Client: How can a binder grip a site where greasy side chains are mixed with polar and charged ones? The target is a TNase-like domain-containing protein from Methanomicrobia, and the binder is a 90-residue minibinder.

Target sequence: MLAALVVGSCYAHPNEAKGTVKSISRGDTFVVDGVGQVRLADVVAPDVTSMDGVHSKQYALEQLLNVQVFLDMDNVTGYNPEGTTVCVVYLANPNGTPNLNRIYNRMIVDAGFARLADDGGNEFDPADWYPGENVTA

Starting binder: MEKDFEEFLKLLKIIKGEFTLKELIKLYKDFKKEFEEVAKKYGDEGVLEDIKDFDKFMEKNKGKKPTKKSKETVIIKLDKIIDYQIKILQ

Consultant: It has to cover nonpolar surface without stranding polar groups. The target offers M51, V54, H55, K57, Q58 and L61 on a helix, with V48, T49, S50 and L65 in loops. Every structure and binding change here is computed, not measured in the lab.

Client: Is F19L+E23L in the binder bad news for binding?

Consultant: Yes, predicted binding is far worse, with no reliable pose. The binder's loop residue F19 lies against the target's V48, V54 and K57, while E23, on helix 2, forms a salt bridge with K57. Leucines supply neither ring nor charge, but this mutant cannot separate the two losses.

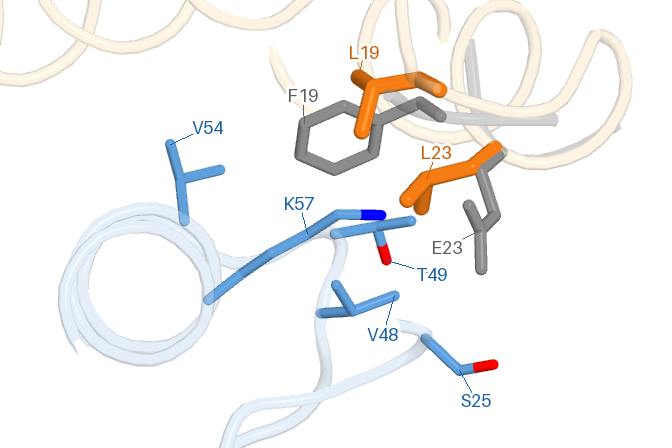
F19L+E23L overlaid on the earlier pose near target V48, T49, V54 and K57, with old side chains gray, new ones orange and target residues blue. The close-ups each come from a single predicted structure, whose polar contacts are dashed; the description keeps to bonds found in a majority of the models.

Client: Does K10L+D30N retain less affinity than the starting design?

Consultant: No, it is predicted to hold more, and becomes the best design so far. Binder position 10 makes no lasting contact either way. On helix 2, D30 only grazes the target's T49, whereas N30 hydrogen-bonds to it, backbone included, and the binder's K26 loses its hydrogen bond there. An amide can donate as well as accept, which may help, though K10L could also contribute.

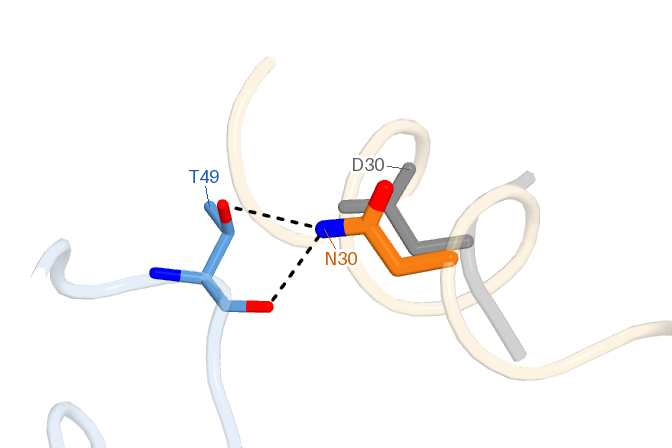
D30N beside target T49.

Client: If I add I15V+N30D to that, does binding go down?

Consultant: Yes, it drops steeply in the prediction, and the pose becomes uncertain. Valine shortens the binder's I15, which reaches from helix 1 to the target's V54 and Q58, and aspartate removes the amide facing T49. Either could matter.

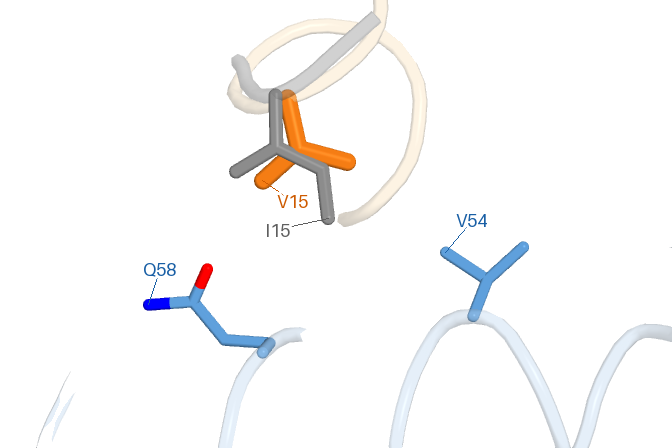
I15V overlaid on the earlier pose near target V54 and Q58.

Client: With F31M, would the complex be more or less stable?

Consultant: Probably less stable, by the prediction. Both side chains, on binder helix 2, touch the target's M51. The binder's L27 gains contact with target S50 and V54, while its I15 loses V54. A flexible chain may support this packing less well than a ring.

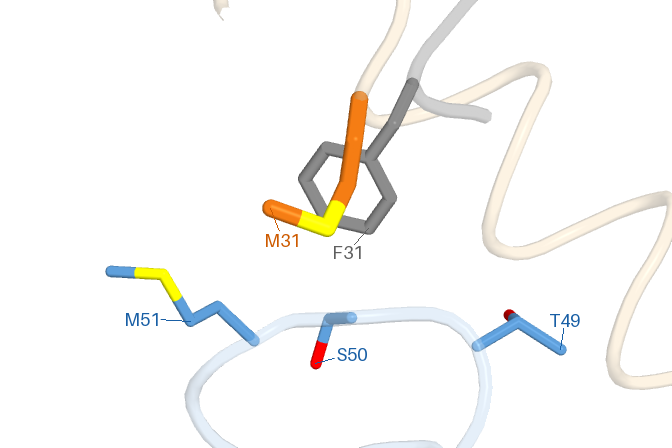
F31M near target T49, S50 and M51.

Client: Does E23T make the binder stick better?

Consultant: No, modelled binding is much worse. Glutamate rests against the target's V48 and T49 and pairs with K57. Threonine, short and neutral, scarcely reaches the first two and loses the salt bridge, so length and charge may both count.

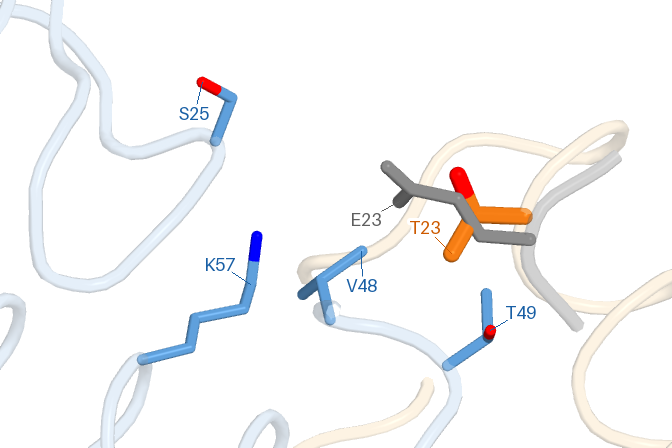
E23T near target V48, T49 and K57.

Client: What does F5N+E18P do to affinity?

Consultant: It greatly reduces predicted affinity, leaving no dependable pose. On binder helix 1, F5 just brushes the target's M51, while E18 touches L61 and makes a backbone hydrogen bond with K57. Proline could distort that helix, but F5N shares the suspicion.

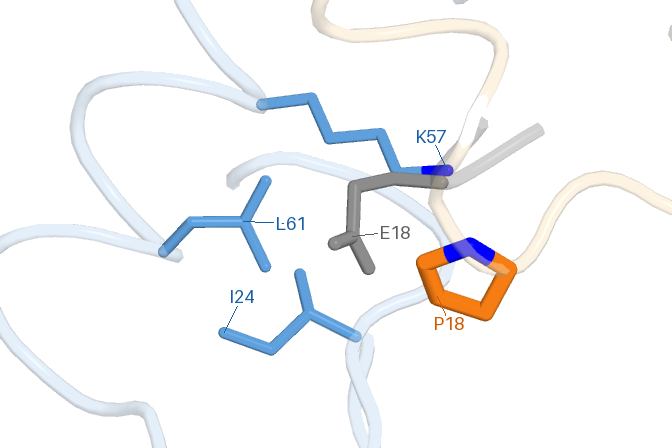
E18P near target I24, K57 and L61.

Client: Is F19M bad news?

Consultant: Yes, very bad in the prediction, which finds no convincing pose. Methionine is still hydrophobic, so the hollow between the target's V48, V54 and K57 seems to need a broad, rigid ring.

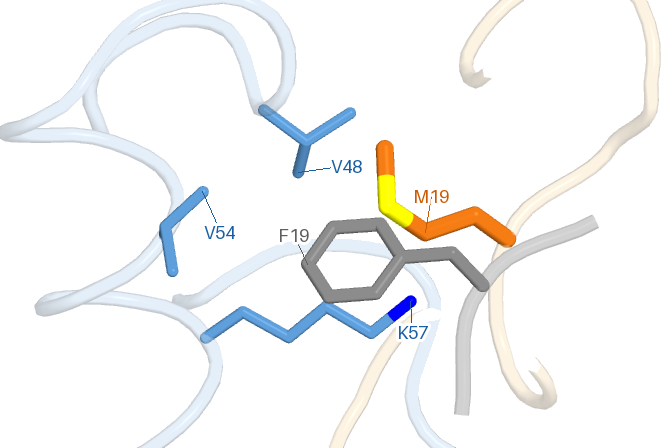
F19M near target V48, V54 and K57.

Client: Does L27S retain less affinity than the best design so far?

Consultant: Yes, far less is predicted, with no settled pose. The binder's L27, on helix 2, sits against the target's T49. Small, polar serine presumably leaves a gap there.

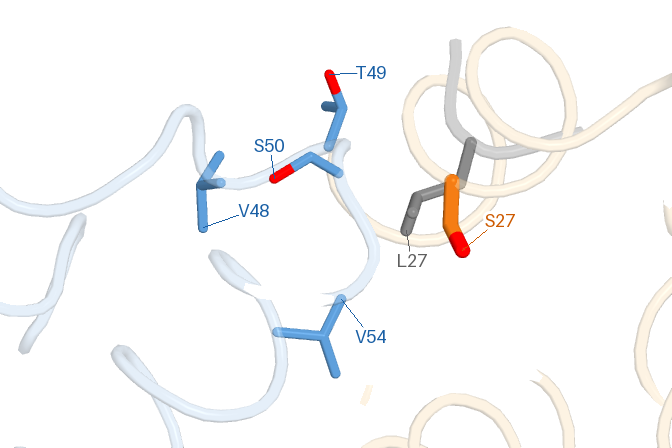
L27S overlaid on the earlier pose near target V48, T49, S50 and V54.

Client: If I introduce L11E+E18Y, does binding go down?

Consultant: No, predicted binding goes up, making this the best design so far. On binder helix 1, L11 touches the target's V54, H55 and Q58; glutamate gives up V54 but hydrogen-bonds to H55. Y18 keeps the backbone bond with K57 and covers target L65 as well as L61, although the binder's I15 slips off V54. The ring plausibly buries more nonpolar surface, but neither substitution earns sole credit.

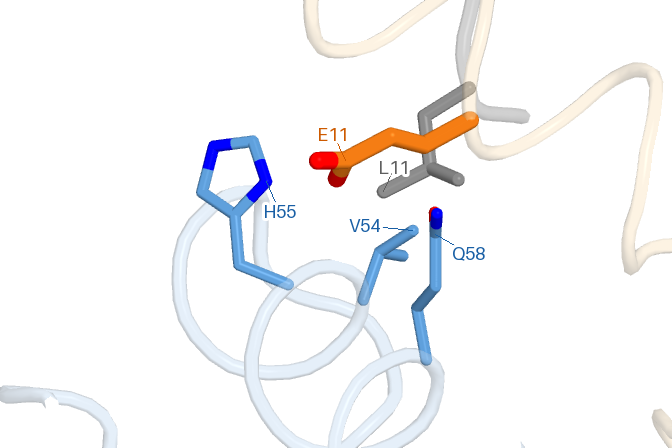
L11E near target V54, H55 and Q58.

Client: Would F31A+K52A make that complex more or less stable?

Consultant: Less stable, as modelled. Alanine loses F31's contacts with the target's S50 and M51, though the binder's L27 picks up S50 and V54. Binder position 52, on helix 3, stays clear of the target, so the missing ring is the likelier cause.

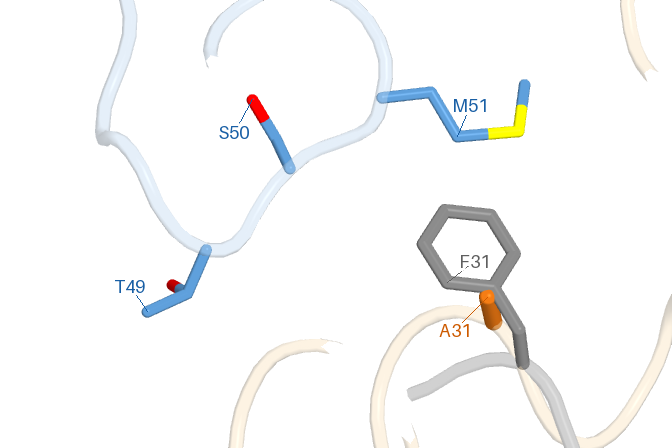
F31A near target T49, S50 and M51.

Client: Does I15L+L27Q make the binder stick better?

Consultant: No, predicted binding is far worse, and no pose is trustworthy. Leucine reshapes the side chain now meeting the target's K57, Q58 and L61, while glutamine puts a polar group against T49. The latter echoes L27S, without clearing I15L.

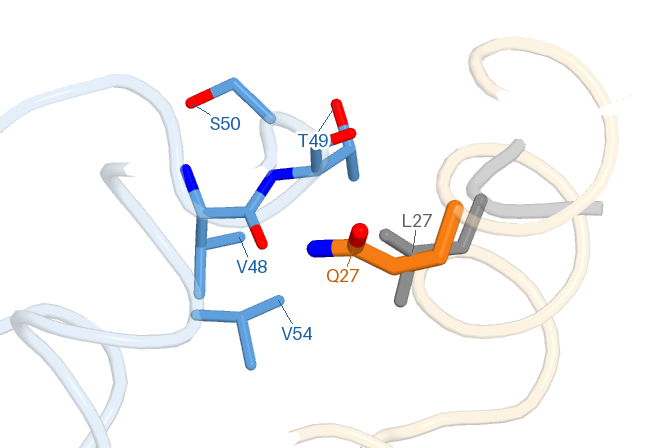
L27Q overlaid on the earlier pose near target V48, T49, S50 and V54.

Client: What does F19Y do to affinity?

Consultant: It leaves predicted affinity about the same, so F19 stays. Tyrosine keeps the target's V48 and K57 and adds a hydrogen bond to the V48 backbone. It loses V54, which the binder's L12 and I15 take up. The ring seems to matter more than the hydroxyl.

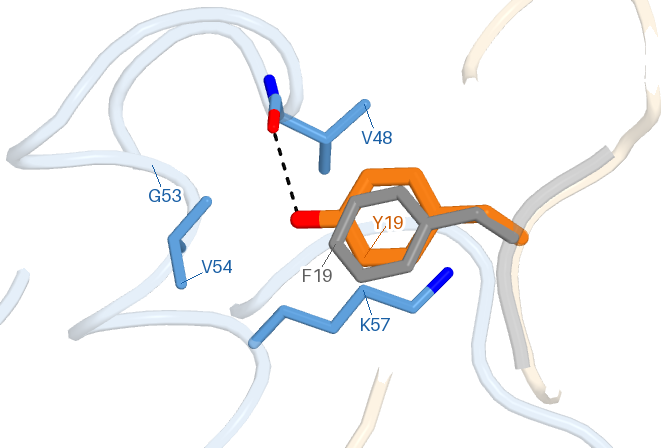
F19Y near target V48, G53, V54 and K57.

Client: Is L12V+E23T bad news?

Consultant: Yes, expected binding falls sharply. V12, on binder helix 1, touches the target's V54 more than leucine does, but T23 again falls short of V48 and T49. E23T is damaging alone, so it probably accounts for this. E23 shows no salt bridge in the best design so far, suggesting that its reach matters too.

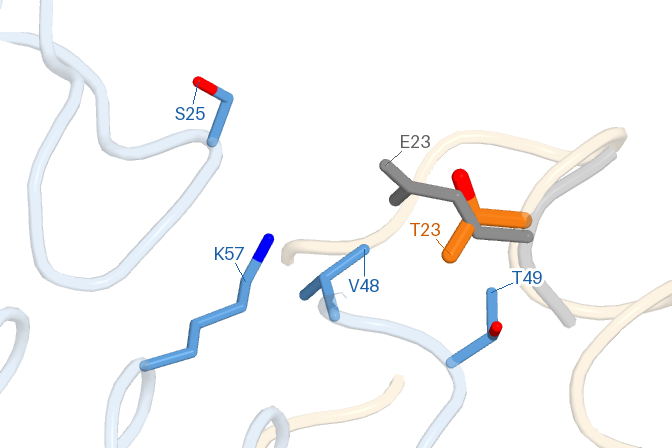
E23T near target V48, T49 and K57.

Client: Does E11A retain less affinity?

Consultant: No, it holds more in the prediction, and becomes the best design so far. Alanine drops the hydrogen bond to the target's H55 and only skims V54, H55 and Q58, while the binder's I15 regains V54. Perhaps a small residue lets the helix settle, or avoids the cost of partly burying a charge.

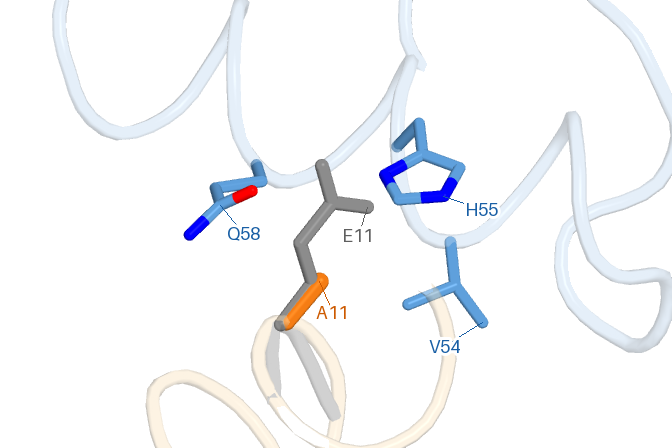
E11A near target V54, H55 and Q58, with the old binder overlaid on the new pose.

Client: If I add F8I+L27R, does binding go down?

Consultant: Yes, drastically in the prediction, with no credible pose. The binder's F8, on helix 1, covers the target's M51 and V54. Isoleucine removes that ring and arginine brings a bulky charge beside T49; either could be responsible.

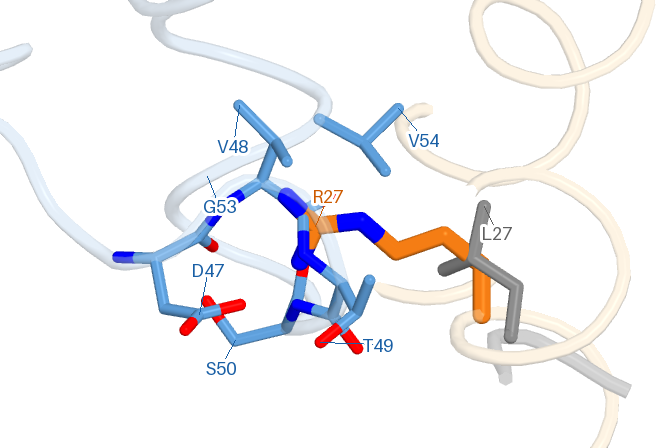
L27R overlaid on the earlier pose near target V48, T49, S50 and V54.

Client: With F8N, is the complex more or less stable?

Consultant: Much less stable, as computed. Asparagine still touches the target's M51 and gains a hydrogen bond to H55, but loses V54. That bond apparently cannot replace the ring's nonpolar cover.

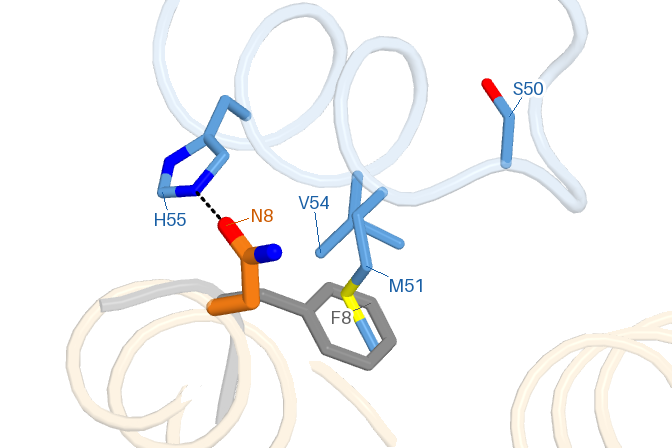
F8N near target M51, V54 and H55.

Client: Which design comes out best, and what does this target want?

Consultant: The best carries K10L+L11A+E18Y+D30N relative to the start. Its predicted binding is far better, with a confidently modelled interface.

Final binder: MEKDFEEFLLALKIIKGYFTLKELIKLYKNFKKEFEEVAKKYGDEGVLEDIKDFDKFMEKNKGKKPTKKSKETVIIKLDKIIDYQIKILQ

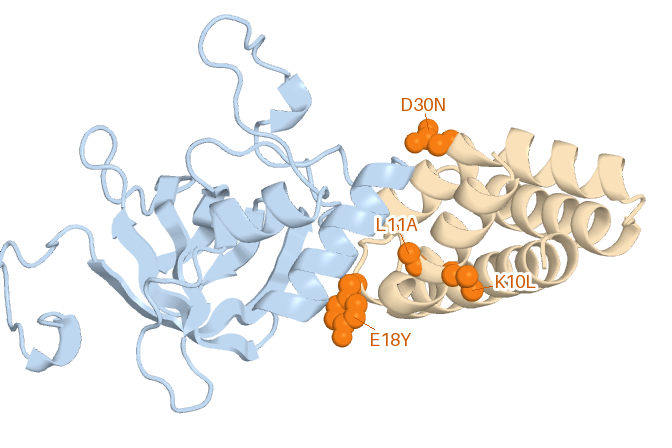
The final complex, with the target pale blue, the binder pale orange and side chains that differ from the start as orange spheres.

Consultant: The predictions favor aromatic rings at binder position 8, over the target's M51 and V54, at 19, between V48, V54 and K57, and probably at 31, against S50 and M51. They favor leucine at binder position 27 against the target's T49, glutamate at 23 reaching V48, T49 and K57, and alanine over glutamate at 11. The binder's I15 along the target helix, Y18 over L61 and L65, and N30 bonding to T49 also fit, though their evidence comes from paired substitutions.

They disfavor removing those rings, shortening the binder's E23 or making its L27 small and polar. An added hydrogen bond is no guarantee of better predicted binding, least of all when it costs nonpolar packing.